# Designing a minibinder against a TonB C-terminal domain-containing protein

The target is a TonB C-terminal domain-containing protein, and this sequence may represent just one of its domains: MPVKYLGWLVEIIYLDQSGKITKRRIQVKSIRSGLINADDLLSGQPRTFKESGLLAWLPIKTVGEGA

The site consists mostly of beta strands, which offer both hydrophobic side chains and backbone groups available for hydrogen bonding. The binder, a 94-residue miniprotein, meets it with two helices.

Starting design: SQRELEEEIRMNVGSYRRLRRTLRRLLRRVRRRGSASRRERENIRMLRRMSRSYRRHINRGIRLLRRMAGPLEEEFLEIEEELEEDEEEEAAED

The two are predicted to dock like this:
Amino acid sequence: MPVKYLGWLVEIIYLDQSGKITKRRIQVKSIRSGLINADDLLSGQPRTFKESGLLAWLPIKTVGEGA
Amino acid sequence: SQRELEEEIRMNVGSYRRLRRTLRRLLRRVRRRGSASRRERENIRMLRRMSRSYRRHINRGIRLLRRMAGPLEEEFLEIEEELEEDEEEEAAED
């Protein structure tokens, strides 16, 4: 996931350690050392995702620029 | 802007290809085994749904790019062909 999505709302498709593919809406807080720290918008809880499990990402907001 | 649209298309294509690669790998495994677990069926359904969503977004983006910039560069023509082939492949999986 590009670092320009720091602070963005992003929808991700993620393969977790149990082998389940999930779709989550997150707010990206940091991207470092193969890990993404984010807030899960559904639960409001922080979560850490491994980049190796990240299958897809899509900014929730429209065509435009991210930082 | 045209540059921003092109970047968005390329990003979506990257995600799309990753989803398709994962889907094909899973289908190949299921075919070899002759059956799919409940988890595998759920994953296949999710991957197909998301792949279709990405195809729609990419095609809309390319259509807009064609209106904005006229004749498409070869890169985007190849992407259109790839999506059409994948859609046909998926339809034949019934």
């Amino acid at each position: 996931m590009p670092v320009k999505y720091l602070g963005w709302l992003v929808e991700i498709i993620y393969l977790d350690q149990s082998g389940k593919i999930t779709k989550r809406r997150i707010q990206v807080k940091s991207i470092r050392s193969g890990l993404i720290n984010a807030d899960d918008l559904l639960s409001g809880q922080p979560r850490t995702f491994k980049e190796s499990g990240l299958l897809a990402w899509l900014p929730i907001k429209t065509v435009g620029e991210g930082a | 802007s045209q540059r921003e649209l092109e970047e968005e298309i390329r990003m979506n294509v990257g995600s799309y290809r990753r989803l398709r690669r994962t889907l094909r790998r899973l289908l190949r495994r299921v075919r070899r085994r002759g059956s799919a677990s409940r988890r595998e069926r759920e994953n296949i359904r999710m991957l197909r749904r998301m792949s279709r969503s990405y195809r729609r977004h990419i095609n809309r983006g390319i259509r807009l790019l064609r209106r904005m910039a006229g004749p498409l560069e070869e890169e985007f023509l190849e992407i259109e062909e790839e999506l059409e082939e994948d859609e046909e492949e998926e339809a034949a999986e019934d």

The binder's first helix lies mainly against target L55, A56 and W57. Its second runs from the stretch around target I21 across to target L58. All structures and binding effects described here come from computation, and none is an experimental observation. Each design is made from the running best, initially the starting design, and compared with it.

Design 1. S15Q lengthens a small first-helix side chain that rests against target A56. The design ranks worse and is set aside. Glutamine keeps that contact, reaches target W57 and hydrogen-bonds to its backbone, while binder R18 gains a bond to the target L54 backbone. However, binder M11 loses target Y5 and binder Y54 loses target A56, so the larger residue may unsettle its neighbors.

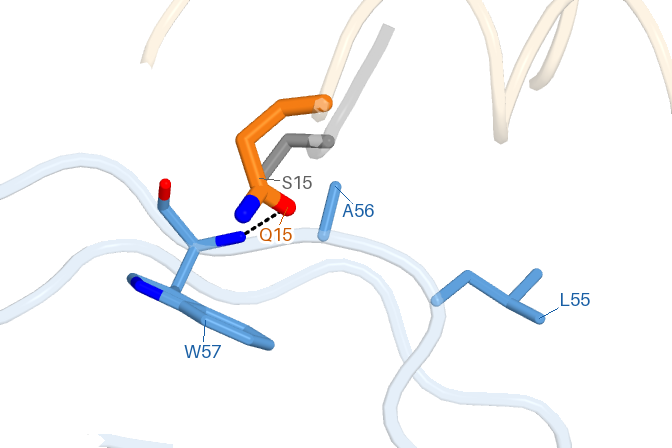
S15Q is shown with the old side chain in gray, the new one in orange, and target L55, A56 and W57 in blue. Each close-up shows one of several predicted models, with close polar atoms joined by dashes; a bond that most other predictions lack is treated as absent in the text.

Design 2. N43M replaces a second-helix asparagine that touches target I21 and hydrogen-bonds to the backbone of target G19 and I21. Predicted affinity decreases sharply, and the swap is dropped. The binder can no longer be placed reliably on the target. Methionine cannot reproduce the amide's hydrogen bonds, which probably help position this helix.

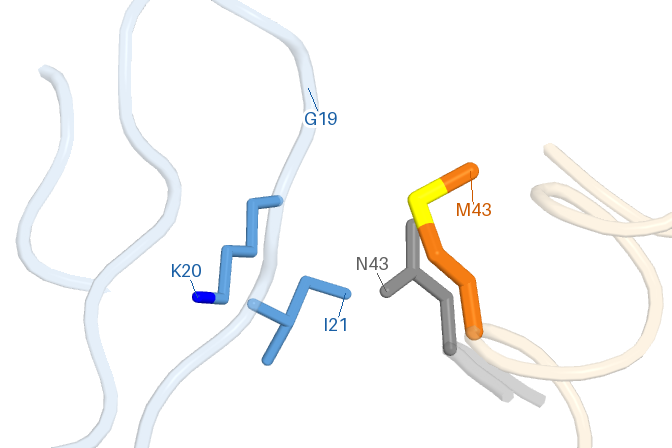
N43M is shown with target G19, K20 and I21.

Design 3. L19I alters a first-helix leucine nestled among target I13, L55 and A56. The result is a poorer predicted binder, so leucine stays. Isoleucine reaches only target A56. It is similarly hydrophobic but branches closer to the backbone, a shape that seems to fill this patch less well.

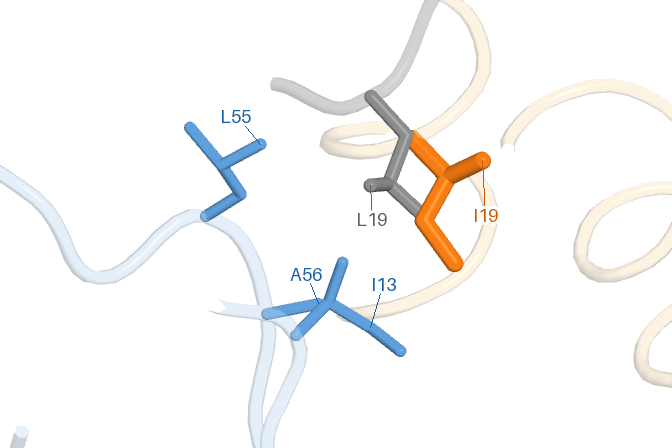
L19I appears beside target I13, L55 and A56.

Design 4. T22Y puts an aromatic ring on the first helix, where threonine only grazes target L55. Predicted affinity is essentially unchanged, and the swap is not kept. Tyrosine reaches target L15 and I21, but the contacts do not explain why this brings no gain.

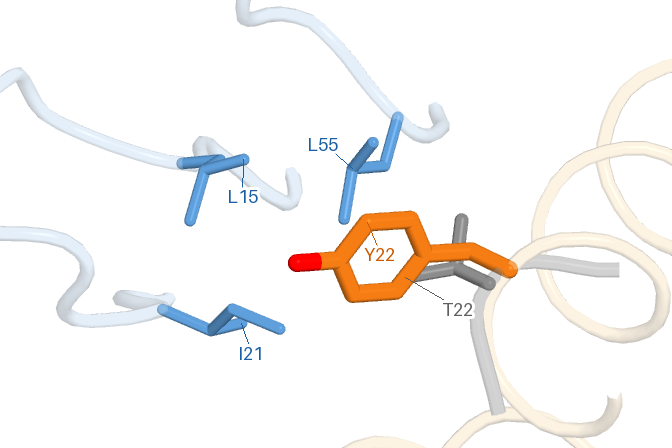
T22Y is drawn with target L15, I21 and L55.

Design 5. R18L removes a first-helix arginine that lies along target L55 and W57 and hydrogen-bonds to the target L55 backbone. The swap is expected to hurt and is discarded. Leucine still touches target L55 but loses the bond and target W57, while binder L19 also loses target L55. Arginine's long stem and polar tip probably both contribute.

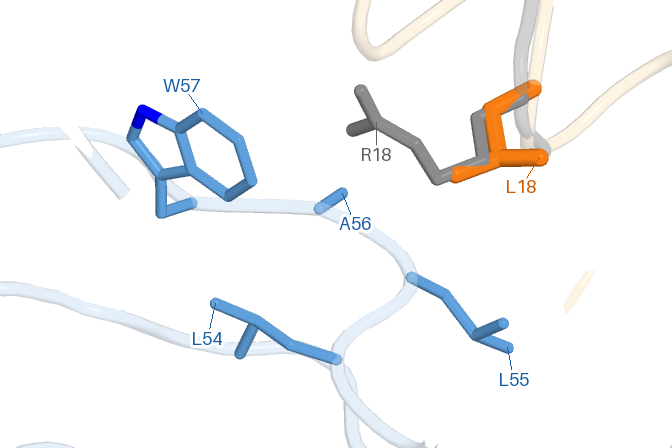
R18L is shown near target L54, L55, A56 and W57.

Design 6. L47E introduces a negative charge on the second helix, where leucine sits against target I21. This design ranks far worse and is dropped. No dependable model of the complex emerges. A likely cause is the cost of stripping water from a carboxylate to bury it against a hydrophobic side chain.

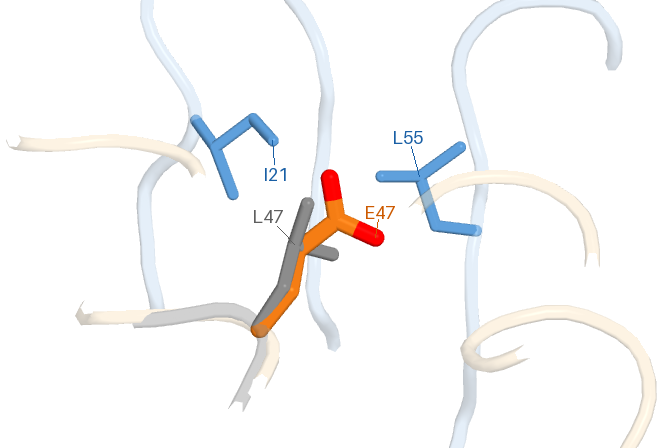
L47E appears with target I21 and L55.

Design 7. M11F exchanges a first-helix methionine that touches target Y5 and W57. Predicted affinity decreases, so methionine remains. Phenylalanine holds target W57 and picks up target P2, but gives up target Y5. A rigid ring may adapt to these two aromatic residues less easily than a flexible chain.

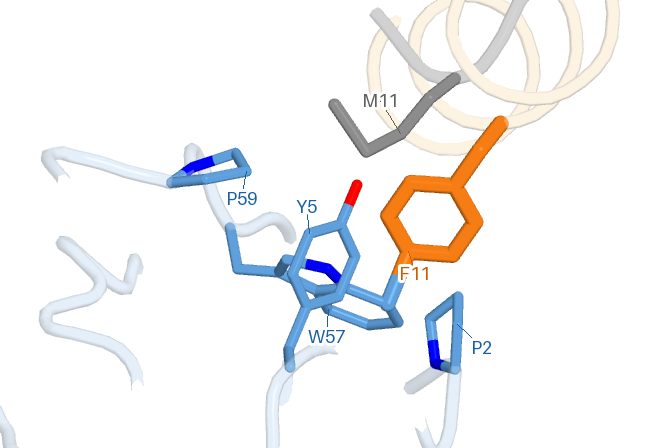
M11F is drawn among target P2, Y5, W57 and P59.

Design 8. M46L changes a second-helix methionine that leans on target K23. The design is a far better predicted binder and becomes the running best. Leucine contacts target I21 and T22 instead. Its compact, forked side chain probably fits this strand more snugly and has less freedom to lose on binding.

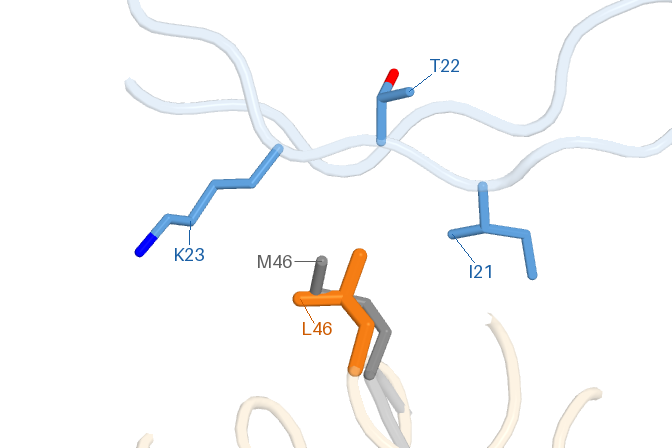
M46L is shown beside target I21, T22 and K23.

Design 9. N12L, made with M46L in place, replaces a first-helix asparagine that only brushes target W57 and L58. It ranks about the same and is not carried forward. Leucine settles against target L58, but binder M11 loses the contact it now has with target P2, and binder Y54 loses its bond to the target W57 backbone. The gain and losses may cancel.

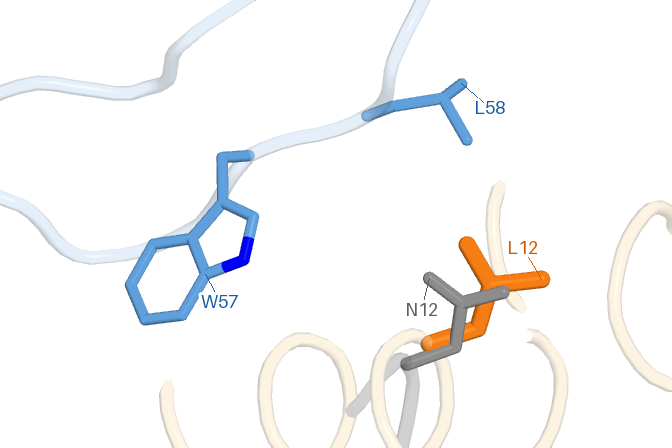
N12L appears next to target W57 and L58.

Design 10. L46I substitutes an isomer for the newly installed leucine, which touches target I21 and T22. Predicted affinity decreases greatly, and leucine is retained. Isoleucine keeps only target I21. Since methionine, leucine and isoleucine are all hydrophobic and similar in size, shape appears to decide the outcome here.

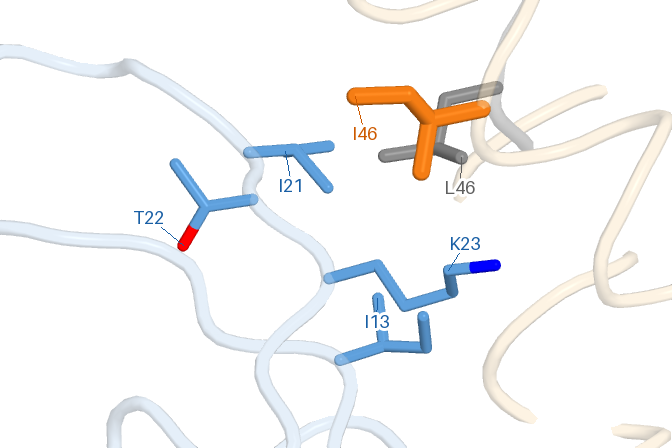
L46I is drawn with target I13, I21, T22 and K23.

Design 11. M11R brings a positive charge to the first helix, where methionine contacts target P2, Y5 and W57. The swap is expected to make little difference, and the running best stands. Arginine touches target Y5, W57 and P59 and hydrogen-bonds to that tyrosine, while binder R39 gains target G19. A long, flexible chain reaching both aromatic residues seems sufficient.

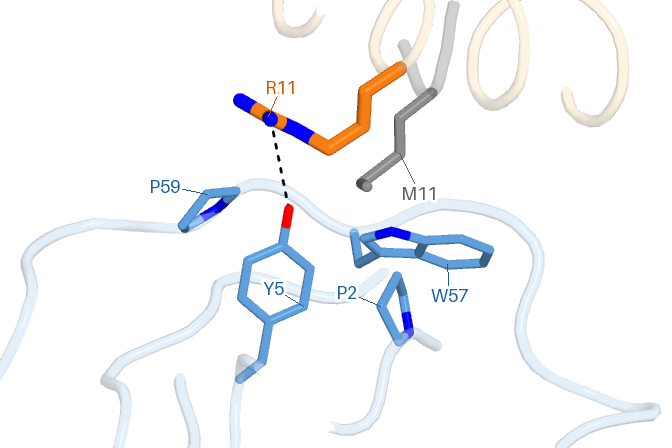
M11R is shown among target P2, Y5, W57 and P59.

Design 12. L19Y enlarges the first-helix residue that meets target I13, L55 and A56. This is a much poorer predicted binder and is rejected. Its placement on the target is too uncertain to read contacts from. Tyrosine is probably too bulky for a space that seems to match leucine closely.

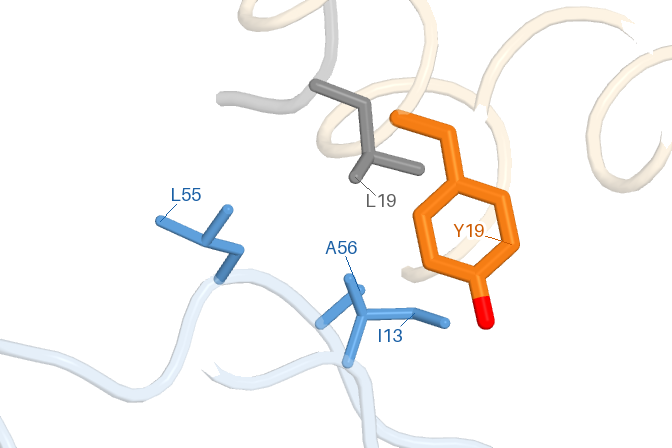
L19Y appears with target I13, L55 and A56.

Design 13. R18A trims away the first-helix side chain that spans target L55 and W57 and bonds to the former's backbone. The design ranks far worse, so arginine stays. Alanine scarcely reaches target L55. Binder M11 loses target P2 and W57, and binder L19 loses target L55, although binder R39 adds interactions with target S18 and G19. As with R18L, the losses suggest that arginine also steadies its neighbors.

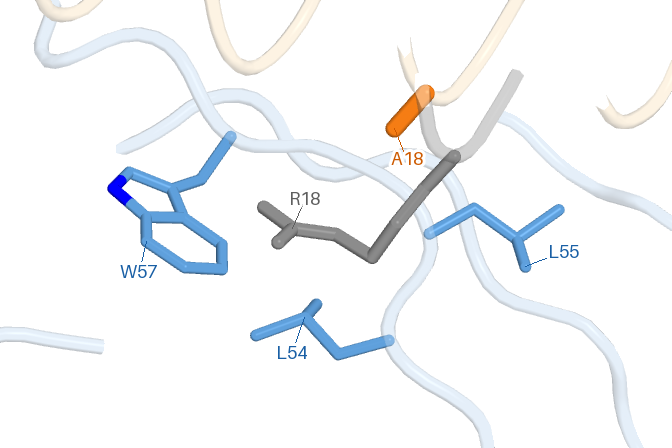
R18A is drawn near target L54, L55 and W57.

Design 14. N43D turns the second-helix amide that bonds to the backbone of target G19 and I21 into a carboxylate. Predicted affinity decreases steeply, and the swap is discarded. Aspartate still touches target I21, but both bonds disappear. Binder R39 loses its bond to the target S18 backbone, and binder L46 loses target I21 and T22. Like methionine, aspartate lacks a side-chain hydrogen-bond donor, which this position apparently needs.

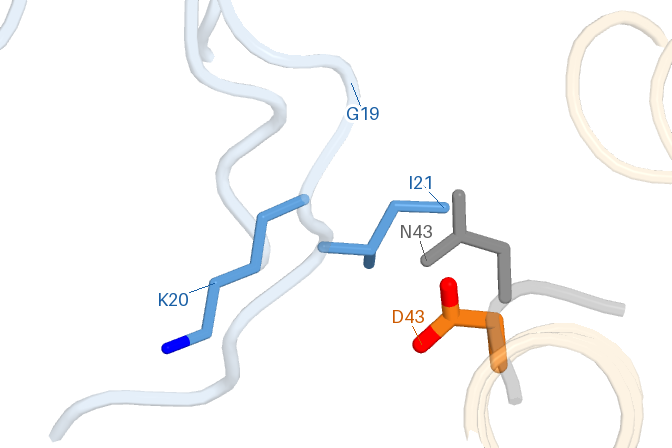
N43D is shown alongside target G19, K20 and I21.

Design 15. Y54M replaces a second-helix tyrosine that covers target A56 and hydrogen-bonds to the target W57 backbone. The swap is expected to hurt badly and is not kept. Methionine retains target A56 without the bond. Binder M11 loses target Y5 and W57, binder S15 shifts from target A56 to W57, and binder M50 gains target L58. Losing the ring, the hydroxyl or both may change how the helices sit.

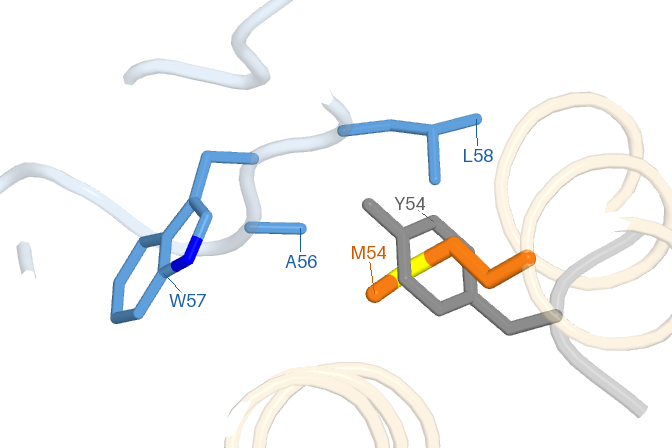
Y54M appears beside target A56, W57 and L58.

Design 16. Y54F removes only the hydroxyl from the same tyrosine, which touches target A56 and bonds to the target W57 backbone. Predicted affinity increases, making this the running best. Phenylalanine contacts target A56 and L58, and binder T22 now rests against target L55. Both swaps at this position forfeit the hydrogen bond, so the ring is probably what matters.

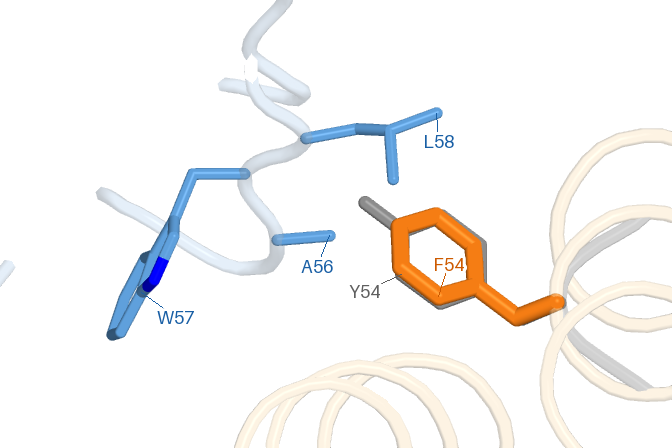
Y54F is drawn with target A56, W57 and L58.

The best design overall carries M46L+Y54F. It is a far better predicted binder than the starting design, and its interface is modelled with confidence.

Final design: SQRELEEEIRMNVGSYRRLRRTLRRLLRRVRRRGSASRRERENIRLLRRMSRSFRRHINRGIRLLRRMAGPLEEEFLEIEEELEEDEEEEAAED

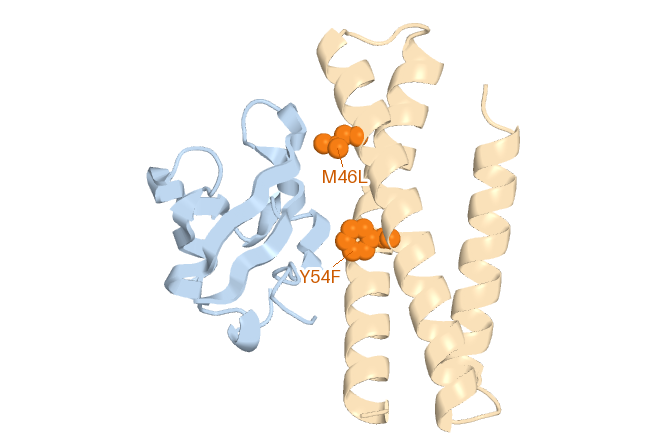
The whole final complex shows the target in pale blue, the binder in pale orange, and the side chains changed by M46L+Y54F as orange spheres.

Against this target, the predictions favor closely fitted hydrophobic side chains alongside hydrogen bonds to the target's backbone. On the binder's second helix, that means N43 to bond with target G19 and I21, L46 against target I21 and T22, and a hydrophobic L47 beside them. Binder position 54 does best with an aromatic ring, preferably phenylalanine, over target A56 and L58. Binder R39, M50 and H57 also line the interface, but their preferences are untested.

On the first helix, the predictions favor R18 across target L55 and W57, and L19 among target I13, L55 and A56. The small serine at binder position 15, which bonds to the target W57 backbone in the final model, ranks above glutamine. Binder position 11 accepts a long, flexible methionine or arginine more readily than phenylalanine.

The predictions argue against losing the amide at binder position 43, shortening 18, putting a negative charge at 47 or removing the ring at 54. They also disfavor isoleucine at binder positions 19 and 46, and tyrosine at 19. Extra contacts alone are a poor guide, since those made by N12L and T22Y leave predicted affinity about where it was.